# Reworking the sheet face of a minibinder against a MarR-family regulator

A glutamate on a target helix stood out at this site, with four side chains of the starting binder gathered around it. The target was a MarR-family DNA-binding transcriptional regulator from Oscillospiraceae, and the 77-residue minibinder met it with a four-stranded sheet. No experiment underlies these structures or binding outcomes; all are computed predictions.

Target sequence: MELNDCINFELNSVQNAVFNYFKGKLSPYDVTPIQYALLKCLWTEDMQTPTQLAQTLHLDTSSITGILARLEKKELIERIYNQQDRRSIHVHLLESGVALQKPIEDAIMEANKEIITGIDPEDYKFFRSQLKIIEANAKSK

Starting binder: SMSERLQEIFEEEYEKLKKFAAENGAKIEAYEAQVRSDGETIPYKVVKIVFPNGDGIIVVFKPEGDHLKITVFIFEN

Here is the predicted structure of the unmutated complex.
């Protein structure tokens, strides 16, 4: 088996190329791909807890805490302590974070179209379904 | 959605911002952002002005009751 025939090596190579491409698309907004993912959660539903965000993003507590600290330092979000609720902290979009939604989502939409240039739409749909099967097989073993 | 009265206030402010942008050779665009929180959707209006040197202004209009909260951000290229 050649190295290029190993699915682990091939997926890692593709992931690295795609990540760097999207990182470049987000850099004008001073937002990394994982910071975008967290903001995307909040643009969908504001006032989520760090635990809810960590679960959605498949991240551990220390990772989510670090991302929140960076976004707070950039004044895109704030953490609100709610002493009257059984929850301790909620994450709230600031107006600057709200203002980033459309330009970032437009850039991400265009990036997704660009990265699949030359792939038939039905082939891409099939490819996505095969990725889900591979993921499920890896998790079940 | 924004009330008719608040929409009229926004349109008045937007016209002022368009005039300001034109006087400074700046590009202007406006867009809406809707954020859902606690079962309520807040229809923000956003105006972005970009000067020839790449610097700019972002003005965010948030409806709060019968008023618009206006927040201004300055950015440099």
């Amino acid at each position: 088996m050649e190295l290029n025939d190993c699915i682990n090596f091939e997926l890692n190579s593709v992931q690295n190329a795609v990540f760097n491409y999207f990182k470049g698309k987000l850099s004008p907004y001073d937002v990394t791909p994982i910071q975008y993912a967290l903001l995307k959660c909040l643009w969908t539903e504001d006032m989520q807890t760090p635990t809810q965000l960590a679960q959605t993003l498949h991240l551990d507590t220390s990772s989510i805490t670090g991302i929140l600290a960076r976004l707070e330092k950039k004044e895109l979000i704030e953490r609100i302590y709610n002493q009257q609720d059984r929850r301790s902290i909620h994450v709230h979009l600031l107006e600057s974070g709200v203002a980033l939604q459309k330009p970032i989502e437009d850039a991400i939409m265009e990036a997704n179209k660009e990265i699949i240039t030359g792939i038939d739409p039905e082939d891409y749909k099939f490819f996505r379904s095969q990725l889900k099967i591979i993921e499920a097989n890896a998790k079940s073993k | 959605s924004m009330s008719e009265r608040l929409q009229e206030i926004f349109e008045e402010e937007y016209e002022k911002l368009k005039k300001f942008a034109a006087e400074n050779g700046a590009k202007i665009e406006a867009y809406e952002a809707q954020v859902r929180s606690d079962g309520e959707t807040i229809p923000y209006k956003v105006v972005k002005i970009v000067f020839p040197n790449g610097d700019g202004i972002i003005v965010v209009f948030k409806p709060e009751g019968d008023h618009l909260k206006i927040t201004v951000f300055i950015f440099e290229n």

That glutamate, target E95, formed a salt bridge with binder K69 and touched binder V60, T71 and F73. Binder Y44 and V46 rested on target V98 and A99, respectively, while the first strand reached from target K102 and P103 to the loop carrying D46.

## Round 1: V35F

In the V35F variant, the binder's predicted hold on the target was weaker. The first-strand valine had sat against target D46, L93 and V98, whereas the variant could not be placed reliably. The ring may have been too bulky for this binding geometry, and valine stayed.

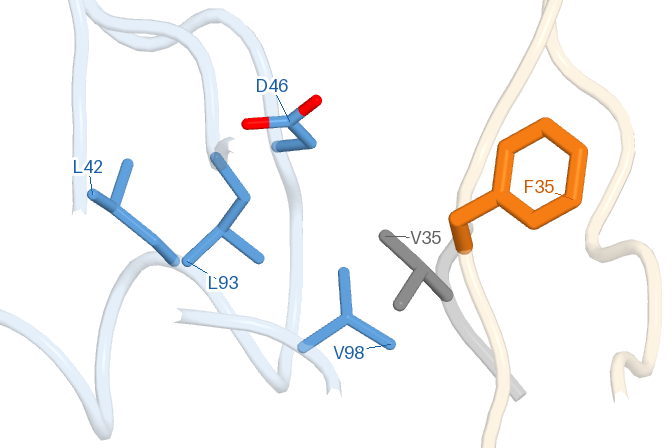
V35F overlaid on the earlier pose, with the old side chain gray, the new one orange, and target L42, D46, L93 and V98 blue. The close-ups each come from a single predicted structure, whose polar contacts are dashed; the text counts only contacts that most of the models share.

## Round 2: Y31W/Q34P/F73L

Modelling placed Y31W/Q34P/F73L above the starting binder, making it the working design. Tryptophan kept the packing on target K102 and P103 but lost tyrosine's hydrogen bond to the A99 backbone. Binder position 34 remained peripheral, and leucine kept target S96 while releasing E95. These contacts did not explain the gain, and no substitution could be credited alone.

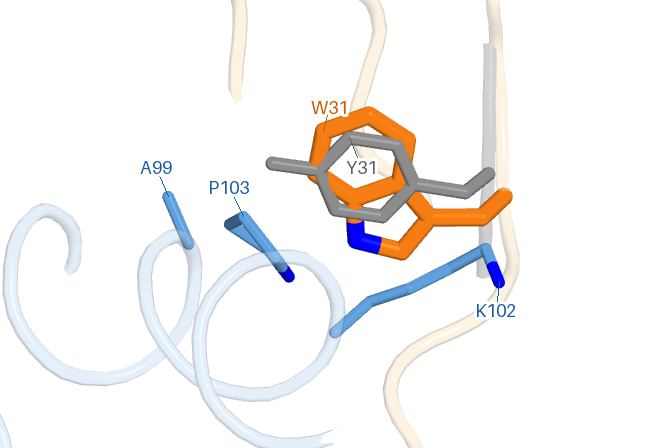
Y31W beside target A99, K102 and P103.

## Round 3: G56I

The G56I variant looked, by prediction, neither better nor worse than the working design and was set aside. Glycine had made no steady contact; isoleucine reached from the third strand to target Y29, and the binder shifted. Binder Y44, K48 and V60 gained target E95, P103 and A99, respectively. Meanwhile binder V35 left target D46 and L93, and binder R36 stopped packing against target E45, so gains and losses apparently cancelled.

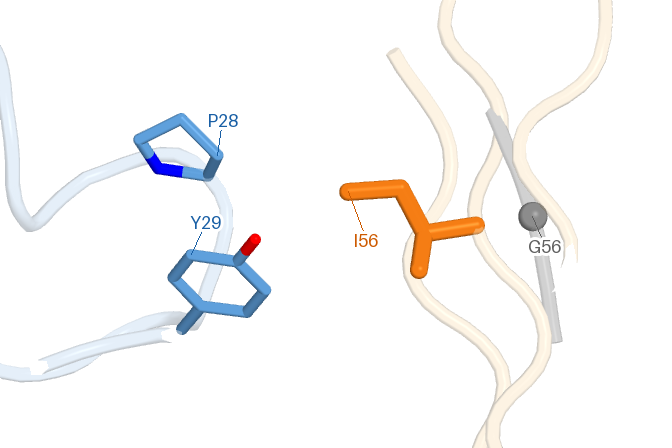
G56I near target P28 and Y29, with the old binder overlaid on the new pose.

## Round 4: V35F

With V35F added to the round 2 design, the computed hold was much weaker. Valine's fit against target D46, L93 and V98 again gave way to an uncertain placement, suggesting that this background could not accommodate the ring either.

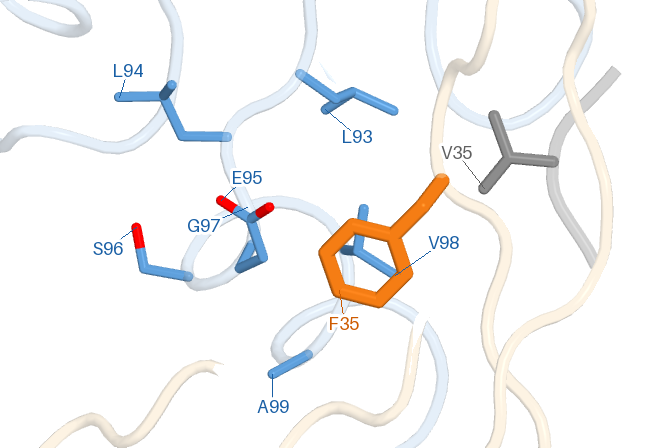
V35F overlaid on the earlier pose, alongside target L93 through A99.

## Round 5: S37R

The prediction for S37R put it above the working design, and it was carried forward. Serine had only grazed the target; arginine lay against target D46, M47 and H92 and formed a salt bridge with D46. Its reach and positive charge probably suited this acidic loop.

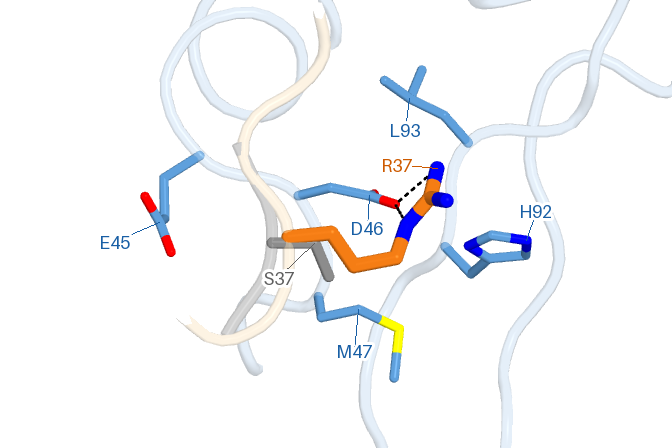
S37R with target E45, D46, M47, H92 and L93.

## Round 6: Y44L/V46F/K69L

Y44L/V46F/K69L looked like a far worse binder in the model, with no dependable placement. The substitutions reshaped the side chains covering target V98 and A99 and removed the charge paired with target E95. Any of these could have been responsible.

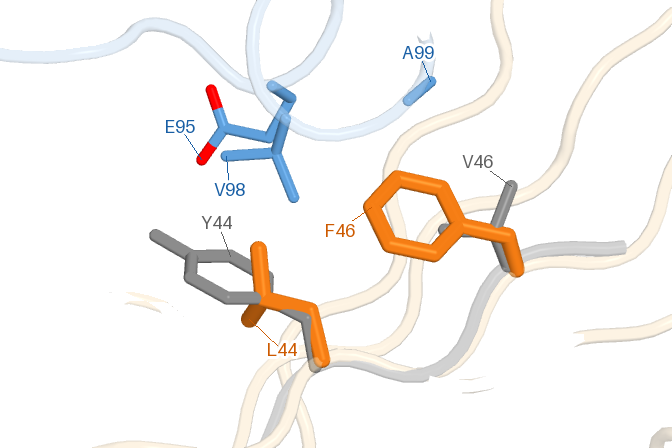
V46F and Y44L overlaid on the earlier pose, near target E95, V98 and A99.

## Round 7: L6D/K27S/R37E

In the L6D/K27S/R37E variant, the expected hold was far weaker, and no clear binding mode emerged. Glutamate replaced the partner of target D46 with a like charge, plausibly causing repulsion. Binder L6 and K27 had made no steady target contact, although aspartate might have destabilized the binder's helix.

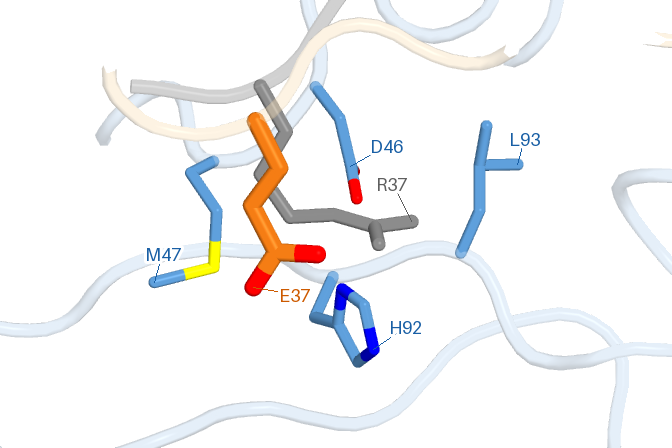
R37E beside target D46, M47, H92 and L93.

## Round 8: R37Y/Y44I/V60N

Computation ranked R37Y/Y44I/V60N far below the working design and left its position unresolved. Tyrosine could not reproduce the salt bridge to target D46, isoleucine removed the ring over target V98, and asparagine made a nonpolar contact with target E95 polar. Their individual costs were inseparable.

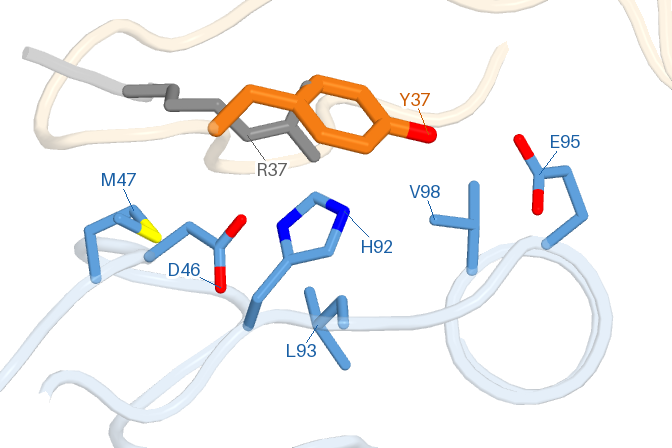
R37Y overlaid on the earlier pose, with target D46, M47 and H92 among the residues drawn.

## Round 9: V35Q/Y44I/K69R

The modelled V35Q/Y44I/K69R variant looked much poorer than the working design and had no reliable pose. Arginine preserved the charge facing target E95, but both binder side chains on target V98 changed, perhaps disrupting that hydrophobic patch.

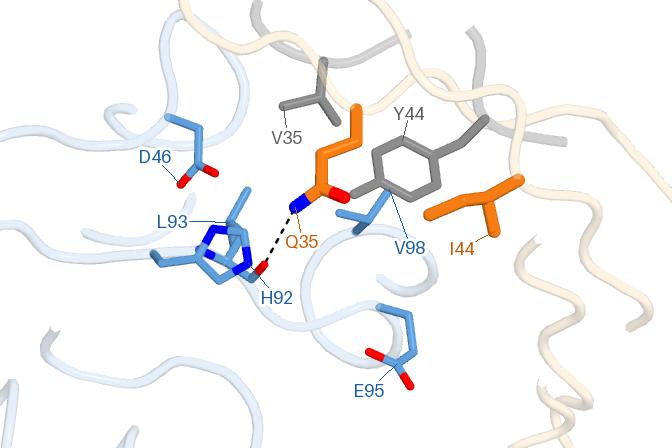
V35Q and Y44I near target D46, L93, E95 and V98.

## Round 10: R36A/Y44F/K62R

With R36A/Y44F/K62R, the predicted hold weakened sharply, and the docking became uncertain. Alanine removed the salt bridge to target E45, while phenylalanine deleted the hydroxyl from the ring on target V98. Either might have mattered; binder K62 had merely brushed target E95.

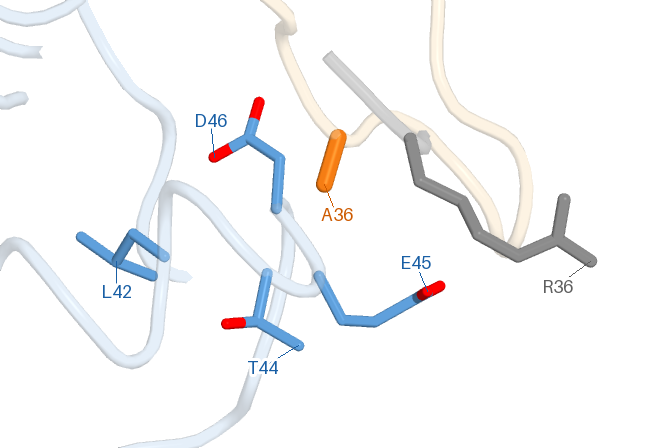
R36A overlaid on the earlier pose, beside target L42, T44, E45 and D46.

## Round 11: R37N/D38F/K62H

Modelling put R37N/D38F/K62H below the working design. Asparagine offered a hydrogen bond to target D46 in place of arginine's salt bridge and packing. Binder F38, in a loop, settled against target M47 and H90, but apparently did not compensate. Binder position 62 stayed marginal.

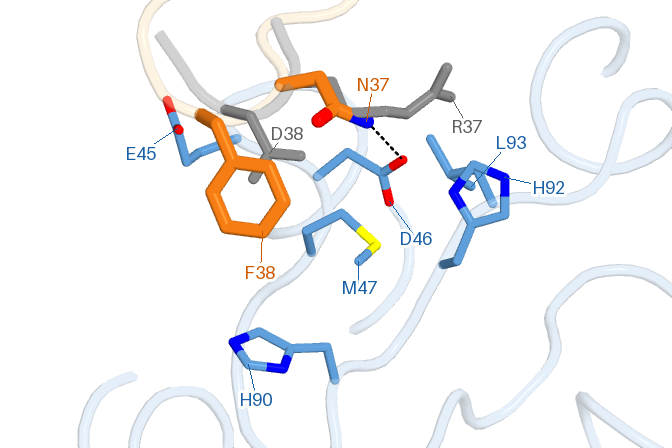
R37N and D38F with target D46, M47, H90 and H92.

## Round 12: R36E/Y44N/L73F

R36E/Y44N/L73F looked far worse in prediction and yielded no trustworthy complex. Glutamate put a like charge where arginine had paired with target E45, and asparagine withdrew the aromatic cover from target V98, both plausible costs. Binder position 73, beside target S96, regained its starting phenylalanine.

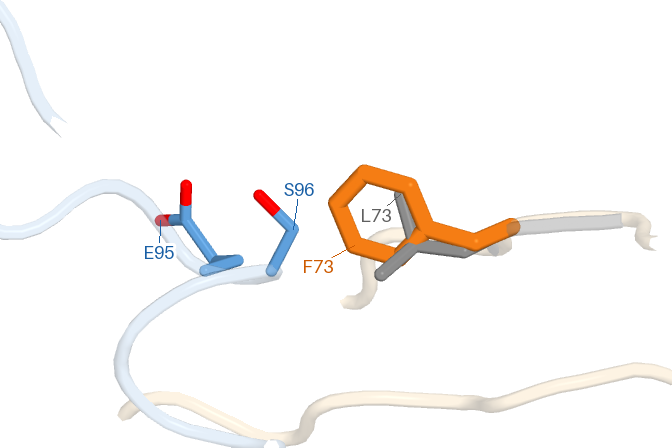
L73F overlaid on the earlier pose, near target E95 and S96.

## Round 13: V35F/R37S/G56I

In the V35F/R37S/G56I variant, the predicted hold was far stronger, and it became the working design. Binder F35 lay against target D46, L93 and V98, serine hydrogen-bonded to target D46 and H92, and isoleucine met target Y29. The contacts gained in round 3 returned, while binder R36 lost target E45 and its backbone hydrogen bond to target D46.

With serine restored, this was simply the round 2 design plus V35F and G56I. Separately, on that same background, the first had been very damaging and the second neutral. Most likely isoleucine favored a shifted pose, opening a gap that valine could not span but phenylalanine could fill.

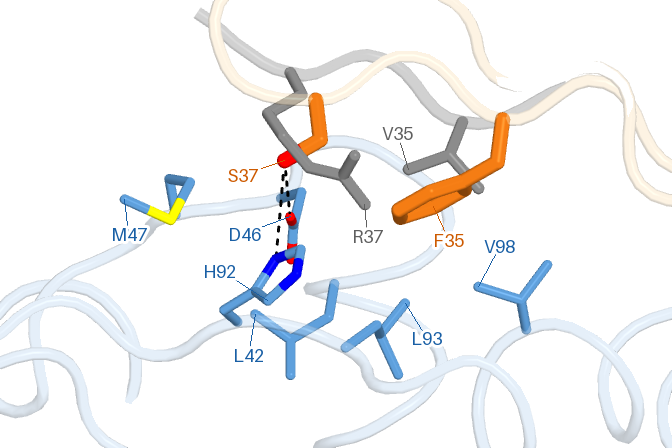
R37S and V35F with target L42, D46, M47, H92, L93 and V98.

## Round 14: S37H

The calculation placed S37H far below the new working design. Histidine kept a hydrogen bond to target D46 and touched M47 and H92, but lost serine's hydrogen bond to H92 and its packing on D46. Although arginine had helped earlier, this pose seemed to prefer a small polar side chain.

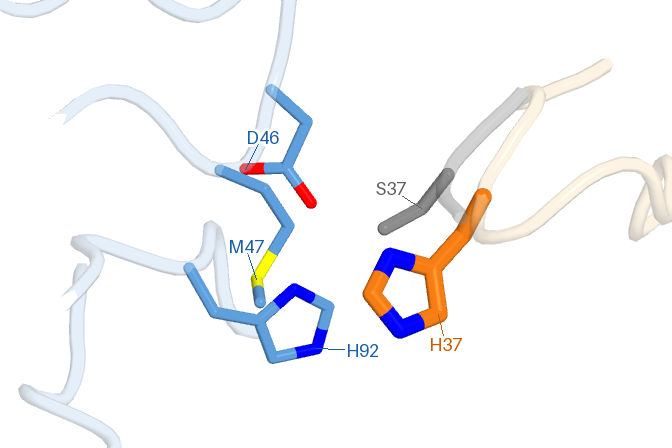
S37H beside target D46, M47 and H92.

## Round 15: F35Q/I58N/K69S

F35Q/I58N/K69S looked like a much weaker binder in the model and could not be positioned with confidence. It gave up both the ring against target L93 and V98 and the salt bridge to target E95, either a likely cost. Binder I58, also made polar, had only skimmed the target.

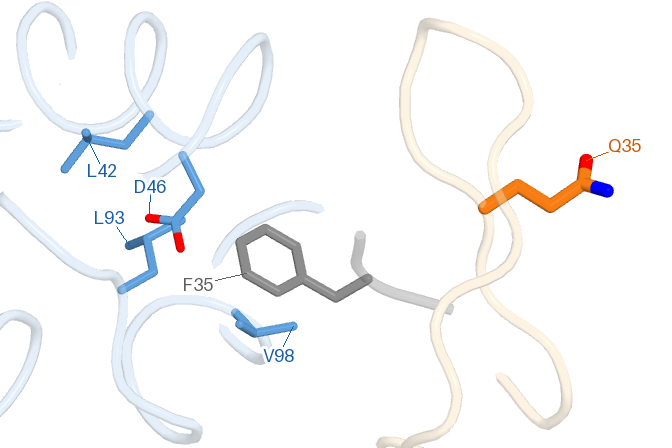
F35Q overlaid on the earlier pose, near target L42, D46, L93 and V98.

## Round 16: E8K/Y44V/F75L

With E8K/Y44V/F75L, the computed hold was far weaker. Valine lost tyrosine's contacts with target E95 and V98, and leucine kept target Y29 but released D30 and L100. Binder F35 slid from target D46 and L93 toward L94 and E95, and binder S37 lost its hydrogen bond to target D46. Binder position 8 made no steady contact either way, so the missing rings were the likelier cause.

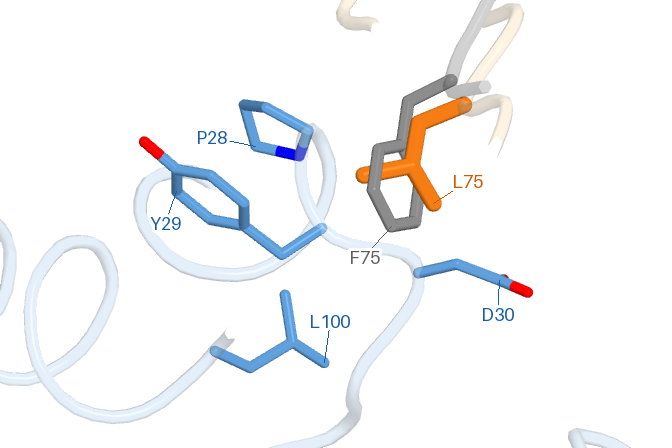
F75L with target P28, Y29, D30 and L100.

## Round 17: Y44R/T71W/L73A

Prediction ranked Y44R/T71W/L73A far below the working design, with no settled pose. Arginine replaced the ring on target E95 and V98, tryptophan may have crowded E95, and alanine shortened the side chain that had reached target S96 and L100.

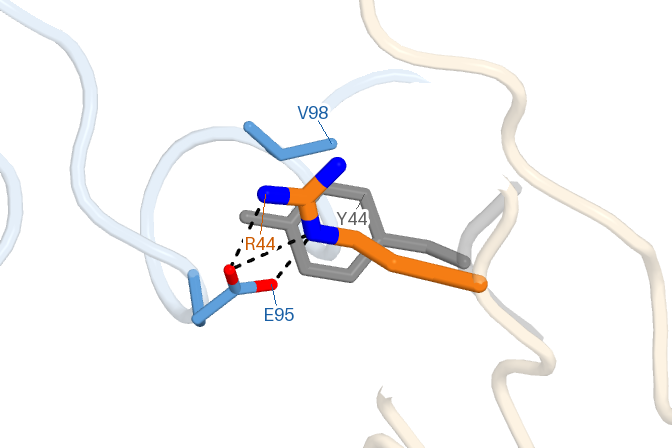
Y44R beside target E95 and V98.

## The final design and what the predictions favored

The round 13 design was the best overall, with predicted binding far better than the start. It carried Y31W/Q34P/V35F/G56I/F73L, and its interface was modelled with confidence.

Final binder: SMSERLQEIFEEEYEKLKKFAAENGAKIEAWEAPFRSDGETIPYKVVKIVFPNGDIIIVVFKPEGDHLKITVLIFEN

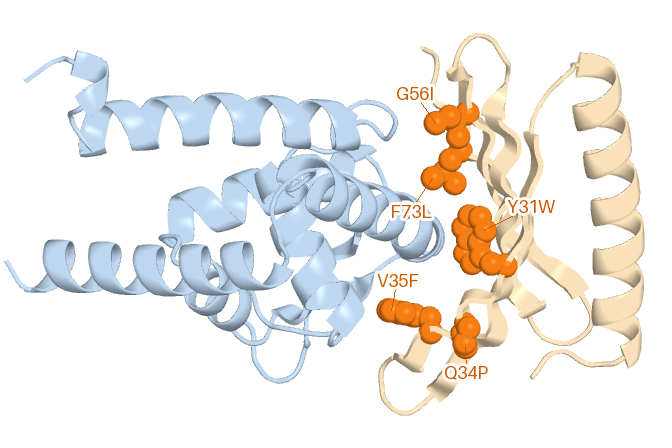
The final complex, with the target pale blue, the binder pale orange, and side chains differing from the start as orange spheres.

The predictions favored a largely hydrophobic sheet face with a few polar anchors. The clearest preference was for binder F35 and I56 together, the ring on target L93 and V98 and the isoleucine on target Y29. In that setting, small binder S37 bridged target D46 and H92; arginine had been preferred there without the pair.

The favored interface also set binder Y44 on target E95 and V98, binder F75 on target Y29, D30 and L100, and binder W31 on target K102 and P103. Compact binder V46, V60, T71 and L73 lined the target helix, and binder K69 supplied the countercharge to target E95. Support for these was less direct, because they were changed only in combinations, although every variant replacing binder Y44 fared far worse.

The predictions argued against binder F35 without I56, and against histidine at position 37 once both were present. More tentatively, they disfavored shrinking binder Y44 or F75, making hydrophobic contacts polar, and presenting acids to target E45 and D46.